# Designing a minibinder against a Veillonella YwqJ-like deaminase

A tryptophan sat among arginines and lysines at the binding site on this YwqJ-like deaminase from an unclassified Veillonella. The starting design was a helical minibinder of 89 residues. All structures and outcomes here came from computer prediction, with nothing measured experimentally.

Target: MMGGTNFYQFAMNALGWIDPLGLSKKGVKAIIKTISGIIAEGFSTKVKGKRGKIHPVVQEAYDKVPARRRSPFHCKCGEADALSRIAEDADARTISDLRKIVKNGTSEAYDLADGTLKAPCSSCAWVLKFLRMKGKK

Starting binder: QLSKEEWDKAVDALEDMFMDDIDELEDEFDDVNSDEMLDRFNEMVEAEVEAEKNPEDGDEGGIERMLNLVEKVQSYLEDVRAEAEAKRQ

Backbone model:
């Protein structure tokens, strides 16, 4: 579609192909890797028994996601759980503490049913950018 | 001119660019307050939404308001950079 604005084309792509429900039959695993070599796994709420508690600093970051960008999976994604494990292990007390640890790190999420990569939901995409992490390709 | 959906998506894109600029400023200067900058961004967005709630006669709302928002955000970023540069002098 030539003749549209960059904003319009971007908006249409974002609306069309977000997995709004994270409809993995077995849930999603996120893997975060920091530049310092920390590796943390997190699980979506559908993966019963493997998901931990959301750390207060991570909750604070998700609370800052603008309402217009929140997904139905706000704070339910594997990324939130992986970030929480990092924050807990480091005893992060502020968003700045957490950002320093994860800055320039990566997050990749996988459908546990078939092993394919899954894009972050809009809430998680915002939080990852807010923490200055490198986005998924 | 812009639907609410188109407006929201444009604001989202502007916010992404604004956050990239914050990142660059934090890398260049030691005392950039990213939380304050995001609060100011949200204030600028809300001011344009409030103006749309009480539109003047005519139909210049959506596109003109977006252009005005972009100009205000750019001016704010220039002010922040100038202030940070002055502190380093």
């Amino acid at each position: 579609m030539m003749g549209g604005t960059n904003f319009y084309q971007f908006a249409m792509n974002a609306l069309g192909w977000i997995d709004p429900l994270g409809l993995s039959k077995k849930g999603v695993k996120a893997i975060i890797k920091t530049i310092s070599g920390i590796i943390a796994e997190g699980f979506s709420t559908k993966v019963k028994g493997k998901r931990g508690k959301i750390h207060p600093v991570v909750q604070e970051a998700y609370d800052k996601v603008p309402a217009r960008r929140r997904s139905p999976f706000h704070c339910k994604c594997g990324e939130a759980d992986a970030l929480s494990r990092i924050a807990e292990d480091a005893d992060a007390r502020t968003i700045s503490d957490l950002r320093k640890i994860v800055k320039n790190g990566t997050s990749e999420a996988y459908d546990l049913a078939d092993g394919t990569l899954k894009a972050p939901c809009s809430s998680c995409a915002w939080v990852l950018k807010f923490l200055r992490m490198k986005g998924k390709k | 001119q812009l639907s609410k959906e188109e407006w929201d998506k444009a604001v989202d894109a502007l916010e992404d660019m604004f956050m990239d600029d914050i990142d660059e400023l934090e890398d260049e200067f030691d005392d950039v307050n990213s939380d304050e900058m995001l609060d100011r961004f949200n204030e600028m967005v809300e001011a344009e939404v409030e103006a749309e709630k009480n539109p003047e006669d005519g139909d210049e709302g959506g596109i003109e308001r977006m252009l005005n928002l972009v100009e205000k955000v750019q001016s704010y970023l220039e002010d922040v950079r100038a202030e940070a540069e002055a502190k380093r002098q």

The binder's first helix laid acidic side chains against the target's Arg68, Arg69, Lys103, Lys129 and Arg132, while its Met19 rested on Trp126 and Phe130. Below, residues numbered 60 or higher are the target's unless stated otherwise, and the rest are the binder's.

## 1. I22M

Ile22, in helix 1, had no lasting target contact. With methionine there, predicted binding was stronger, and the variant became the running best. Met22 made no steady contact either, leaving the gain unexplained.

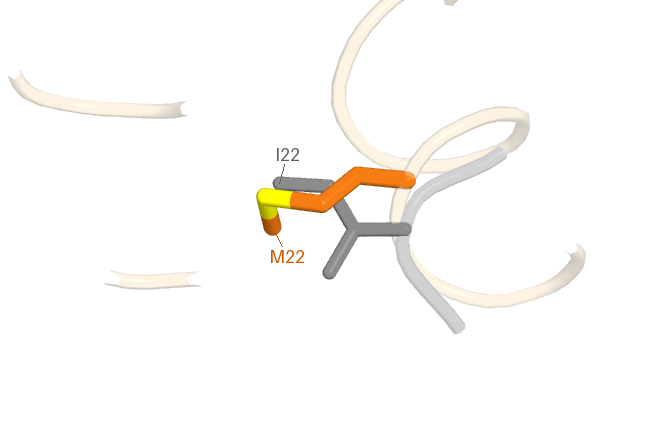
I22M has no target residue near enough to draw; close-ups show old side chains in gray, new ones in orange and target residues in blue. The close-ups each come from a single predicted structure, whose polar contacts are dashed; the discussion ignores those that don't recur across predictions.

## 2. D35S

Asp35, in helix 2, also lacked a stable partner. Serine was predicted to be highly damaging and was not kept. The binder could not be placed reliably, and the original contacts suggested no reason.

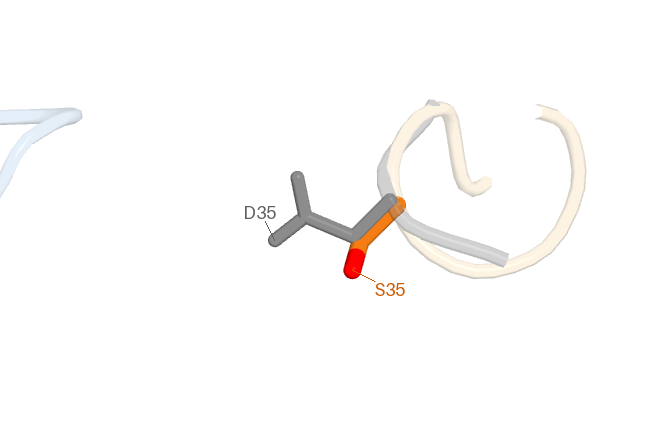
D35S is overlaid on the earlier pose, with no target residue close enough to show.

## 3. M19F, D23N, D39N

Met19 lay against Trp126, Lys129 and Phe130, Asp23 paired with Arg132, and Asp39 had no regular partner. Predicted binding was weaker, so the running best stood. Phe19 kept the same neighbors and Asn23 hydrogen-bonded to Arg132. Helix 2 gained contacts around Arg68, but Val11 lost its hold there and Asp12 its backbone bond to Arg69, perhaps a poor trade.

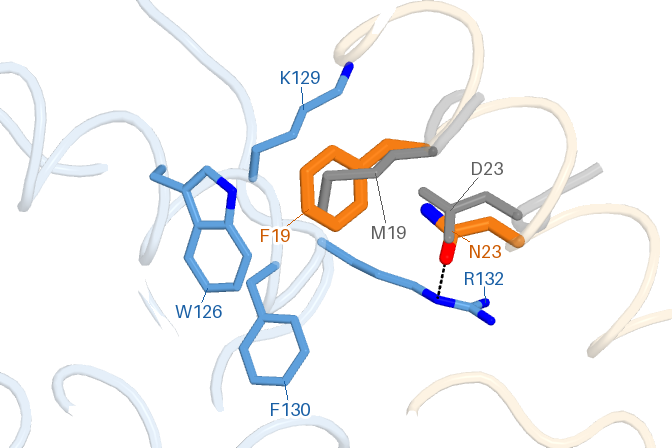
M19F and D23N appear with target Trp126, Lys129, Phe130 and Arg132.

## 4. D8E, D12A, E15K

In helix 1, Asp8 grazed Arg68, while Asp12 and Glu15 each formed salt bridges with Arg68 and Arg69. Glu15 also hydrogen-bonded to Trp126. The variant was expected to reduce affinity sharply and was dropped. No dependable pose emerged, plausibly because acids facing the arginines were removed and a positive charge introduced.

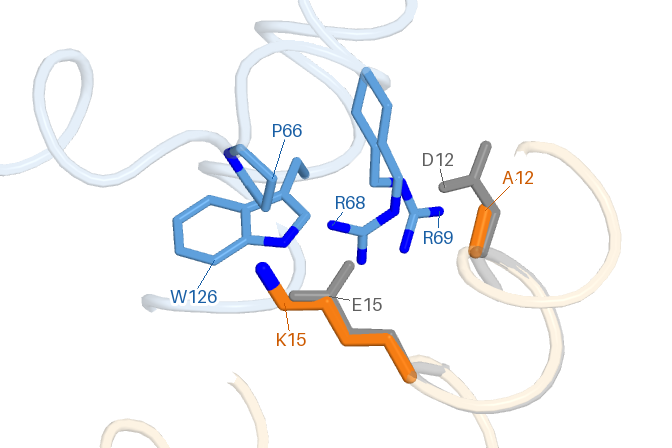
D12A and E15K are overlaid on the earlier pose beside target Pro66, Arg68, Arg69 and Trp126.

## 5. D16S, M19I, D23Y

Asp16 paired with Arg69 and touched Lys129, Met19 covered the target's aromatic pair, and Asp23 engaged Arg132. The set was predicted to be damaging and was discarded. In a shifted pose, Tyr23 hydrogen-bonded to Arg99 and the Phe130 backbone, but Ser16 only brushed Lys129. Ile19 reached neither aromatic ring, suggesting that lost nonpolar packing contributed.

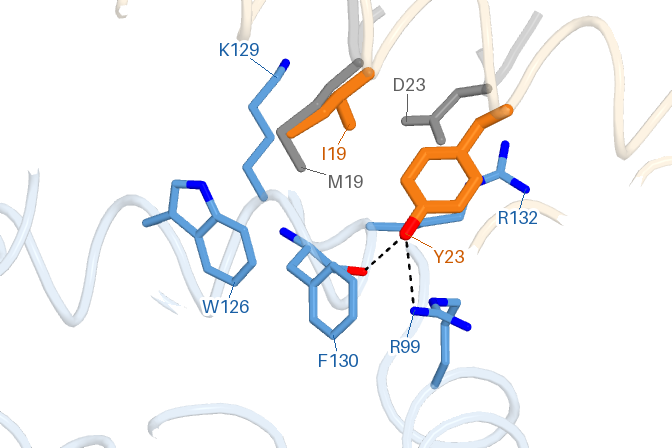
D23Y and M19I are shown with target Arg99, Trp126, Lys129, Phe130 and Arg132.

## 6. V11M, D23N, F41L

Val11 leaned on Arg68, Phe41 of helix 2 skimmed it, and Asp23 paired with Arg132. Predicted binding was much weaker, leaving the running best unchanged. Without a trustworthy pose, the cause could not be traced.

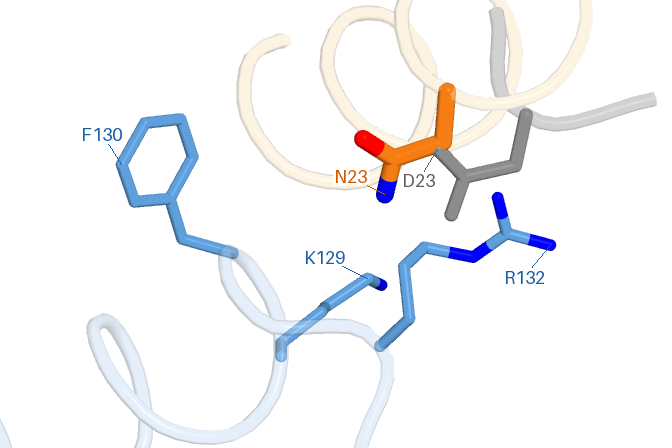
D23N sits near target Lys129, Phe130 and Arg132.

## 7. V11I, D23T, E26G

Val11 touched Arg68, while Asp23 and Glu26 both formed salt bridges with Arg132. These mutations were predicted to be very damaging and were set aside. The placement was uncertain; losing both acids and putting flexible glycine into a helix may have contributed.

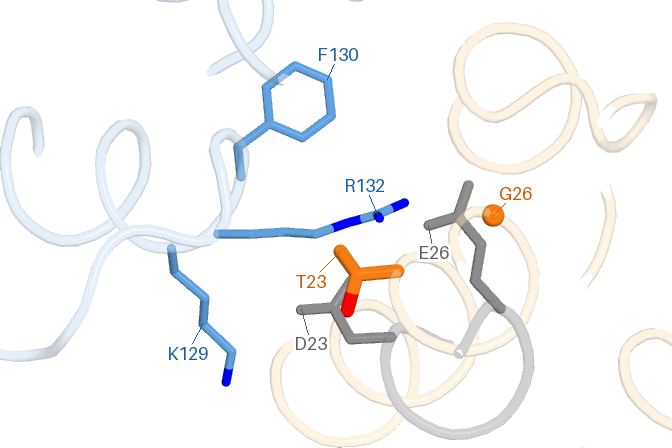
D23T and E26G are drawn with target Lys129, Phe130 and Arg132.

## 8. D23N, D35S, L38M

Asp23 paired with Arg132, Asp35 had no steady partner, and Leu38 in helix 2 touched Phe130. The combination was expected to enhance affinity greatly and became the running best.

Asn23 hydrogen-bonded to Arg99 while still resting on Arg132. Ser35 hydrogen-bonded to Glu60 and Lys64 and touched Ile95. Met38 spanned Lys64, Trp126 and Phe130, and Met22 now reached Phe130. Flexible methionine and small, uncharged serine probably let helix 2 settle closer. Since D35S alone had been predicted to be damaging, any benefit from it apparently depended on its companions.

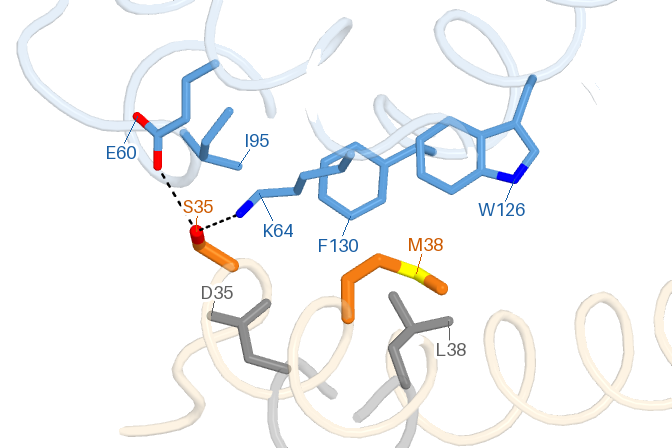
L38M and D35S face target Glu60, Lys64, Ile95, Trp126 and Phe130.

## 9. D8G, M22A, N42F

Asp8 rested on Arg68, Met22 on Phe130, and Asn42 of helix 2 hydrogen-bonded to the Lys64 backbone. Predicted binding was far weaker, and the variant was dropped. Gly8 made a backbone bond to Arg68 and Phe42 met Pro66 and Trp126, but Ala22 lost contact. The Asp12–Arg69 and Glu15–Arg68 salt bridges also vanished, likely outweighing the new packing.

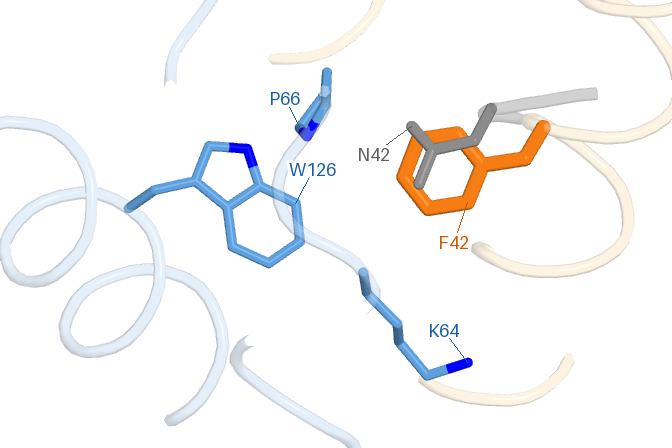
N42F is shown beside target Lys64, Pro66 and Trp126.

## 10. D8Q, N23E, M38W

Asp8 touched Arg68, Asn23 engaged Arg99 and Arg132, and Met38 nestled among Lys64, Trp126 and Phe130. A steep fall in affinity was predicted, so the running best remained. No reliable pose was found; tryptophan may have been too bulky for methionine's space.

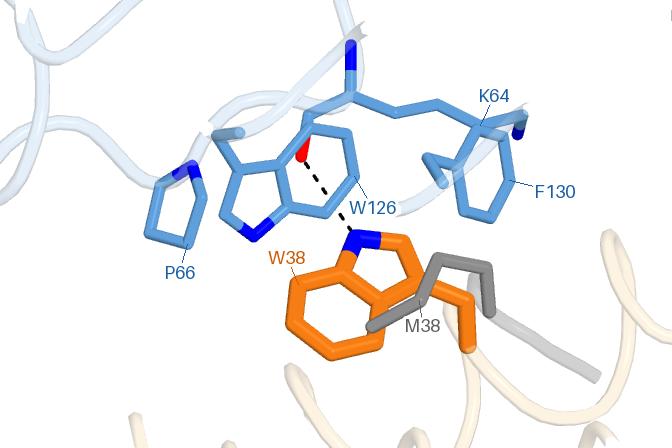
M38W appears with target Lys64, Pro66, Trp126 and Phe130.

## 11. D27E, S35W, N42E

Asp27, in helix 1, paired with Lys103 and Arg132, Ser35 bonded to Glu60 and Lys64, and Asn42 to the Lys64 backbone. The variant was predicted to be severely damaging and was not retained. Glu27 kept only Arg132, Trp35 replaced hydrogen bonds with packing, and Glu42 paired with Arg68. Asn23 also lost Arg99. The new contacts seemingly could not compensate for the disrupted polar network.

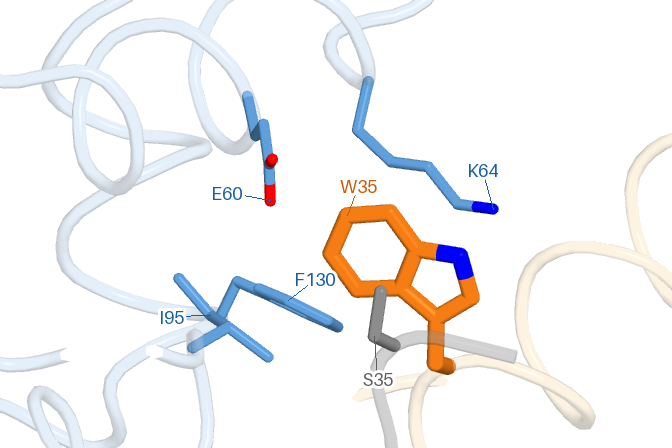
S35W lies among target Glu60, Lys64, Ile95 and Phe130.

## 12. D12G, N23Y, D27Y

Asp12 paired with Arg68 and Arg69, Asn23 bonded to Arg99, and Asp27 paired with Lys103 and Arg132. The mutations were expected to reduce affinity and were discarded. Tyr23 lay against Arg99 and Arg132, but Gly12 scarcely reached Arg69 and Tyr27 had no lasting partner. Losing salt bridges at both ends of the interface was the likely cost.

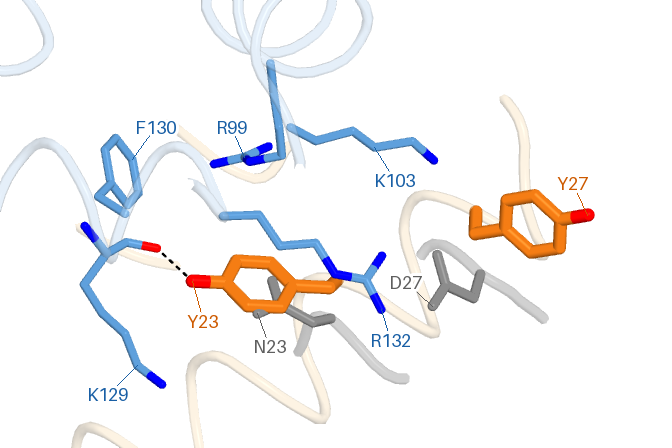
N23Y and D27Y are drawn with target Arg99, Lys103, Lys129, Phe130 and Arg132.

## 13. E15T, D16K, M38I

Glu15 engaged Arg68, Arg69 and Trp126, Asp16 touched Lys129, and Met38 contacted Lys64 and both aromatics. Predicted binding was much weaker, and nothing was carried forward. The pose was unresolved. Removing acids and adding lysine opposite a basic surface probably hurt, as might isoleucine's shorter reach.

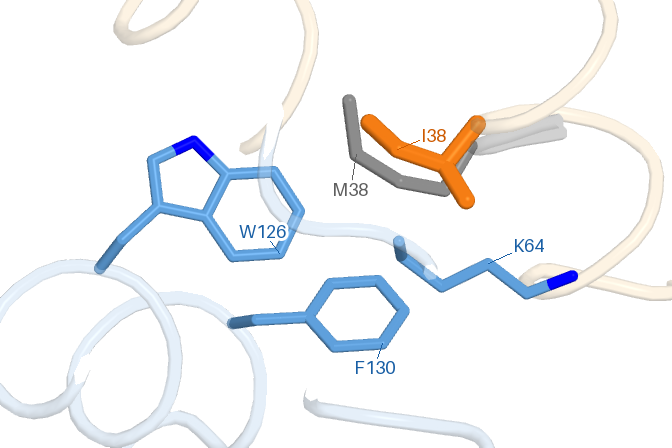
M38I is shown with target Lys64, Trp126 and Phe130.

## 14. D12E, D16F, N42Y

Asp12 paired with Arg68 and Arg69, Asp16 touched Lys129, and Asn42 bonded to the Lys64 backbone. The set was predicted to be highly damaging and was dropped. It yielded no credible placement, possibly because large rings displaced small polar side chains.

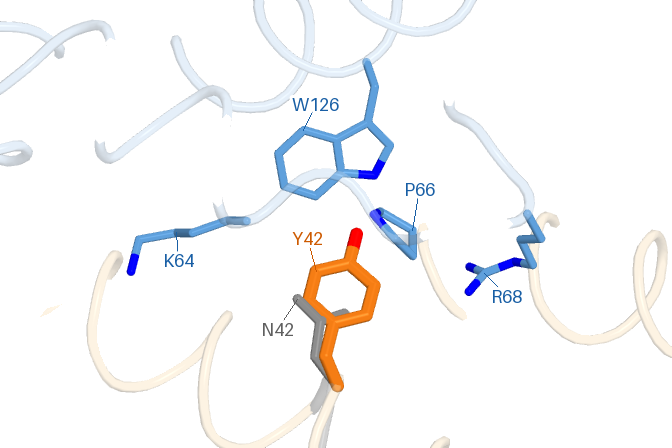
N42Y is overlaid on the earlier pose near target Lys64, Pro66, Arg68 and Trp126.

## 15. N23D, E36A, M66F

Asn23 engaged Arg99 and Arg132, whereas the binder's Glu36 (helix 2) and Met66 (helix 3) had no steady target contacts. Affinity was expected to drop markedly, so the running best held. Asp23 paired with Lys103 and Arg132 but left Arg99, while Glu26 and Asp27 lost their salt bridges to Arg132. The acids may have competed, although the other mutations, still without contacts, could have altered the fold.

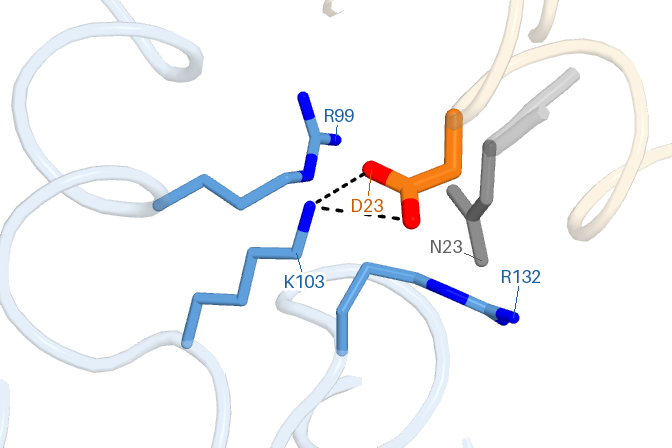
N23D appears beside target Arg99, Lys103 and Arg132.

## 16. M19F, D20R, S34I

Met19 lay on Trp126, Lys129 and Phe130, Asp20 had no regular partner, and Ser34 in helix 2 hydrogen-bonded to Arg99. The variant was predicted to be advantageous and became the running best. Phe19 retained the same neighbors, Arg20 made no stable contact, and Ile34 packed against Ile95, Arg99 and Phe130. Wider nonpolar coverage plausibly helped, but no mutation was isolated, and M19F had also appeared in a variant with weaker predicted binding.

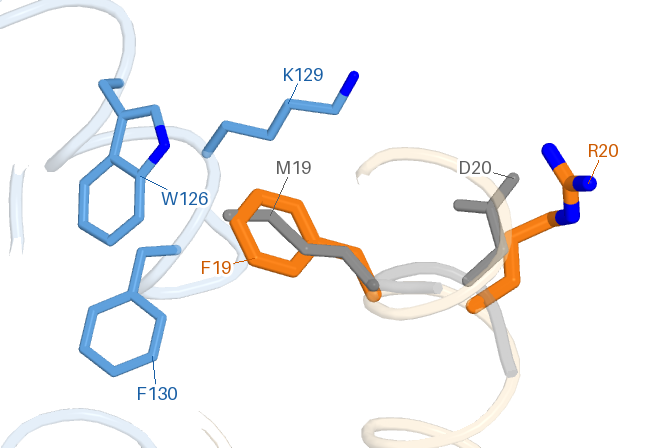
M19F and D20R are shown with target Trp126, Lys129 and Phe130.

## What the predictions favor

Variant 16 was the overall best, with a confidently modelled interface and far stronger predicted binding than the start. It carried M19F, D20R, I22M, D23N, S34I, D35S and L38M.

Final binder: QLSKEEWDKAVDALEDMFFRDMNELEDEFDDVNISEMMDRFNEMVEAEVEAEKNPEDGDEGGIERMLNLVEKVQSYLEDVRAEAEAKRQ

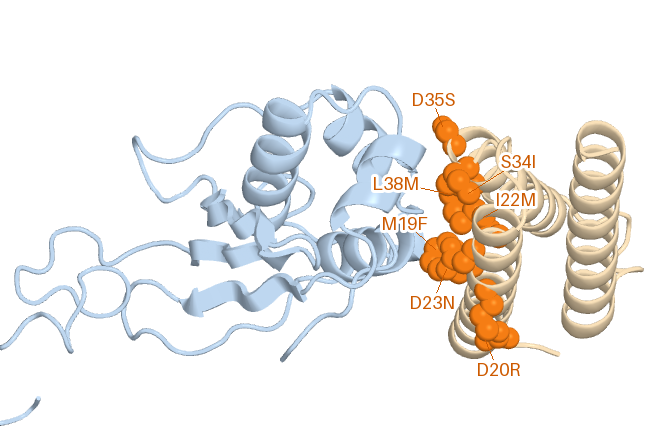
The final complex shows the target in pale blue, the binder in pale orange and the side chains changed from the start as orange spheres.

The predictions favored a nonpolar center flanked by acids. In the center, binder Phe19, Met22, Ile34 and Met38 gathered around the target's Phe130, with Phe19 and Met38 also covering Trp126. On one flank, Asp12 and Glu15 paired with Arg68 and Arg69, supported by packing from Asp8 and Val11. On the other, Glu26 and Asp27 between them engaged Arg99, Lys103 and Arg132. Asp16 paired with Lys129, and Asp39 with Lys64.

Small, neutral hydrogen-bonding residues completed the fit: Asn23 at Arg99, Ser35 at Glu60 and Lys64, and Asn42 at the Lys64 backbone. Serine at 35 was favored only alongside Asn23 and Met38.

Most mutations came in groups, so the cautions are tentative. The predictions argued against stripping acids from binder positions 12, 15, 26 and 27, placing lysine at 15 or 16, using isoleucine at 19 or 38, and putting bulky aromatics at 23, 35, 38 or 42.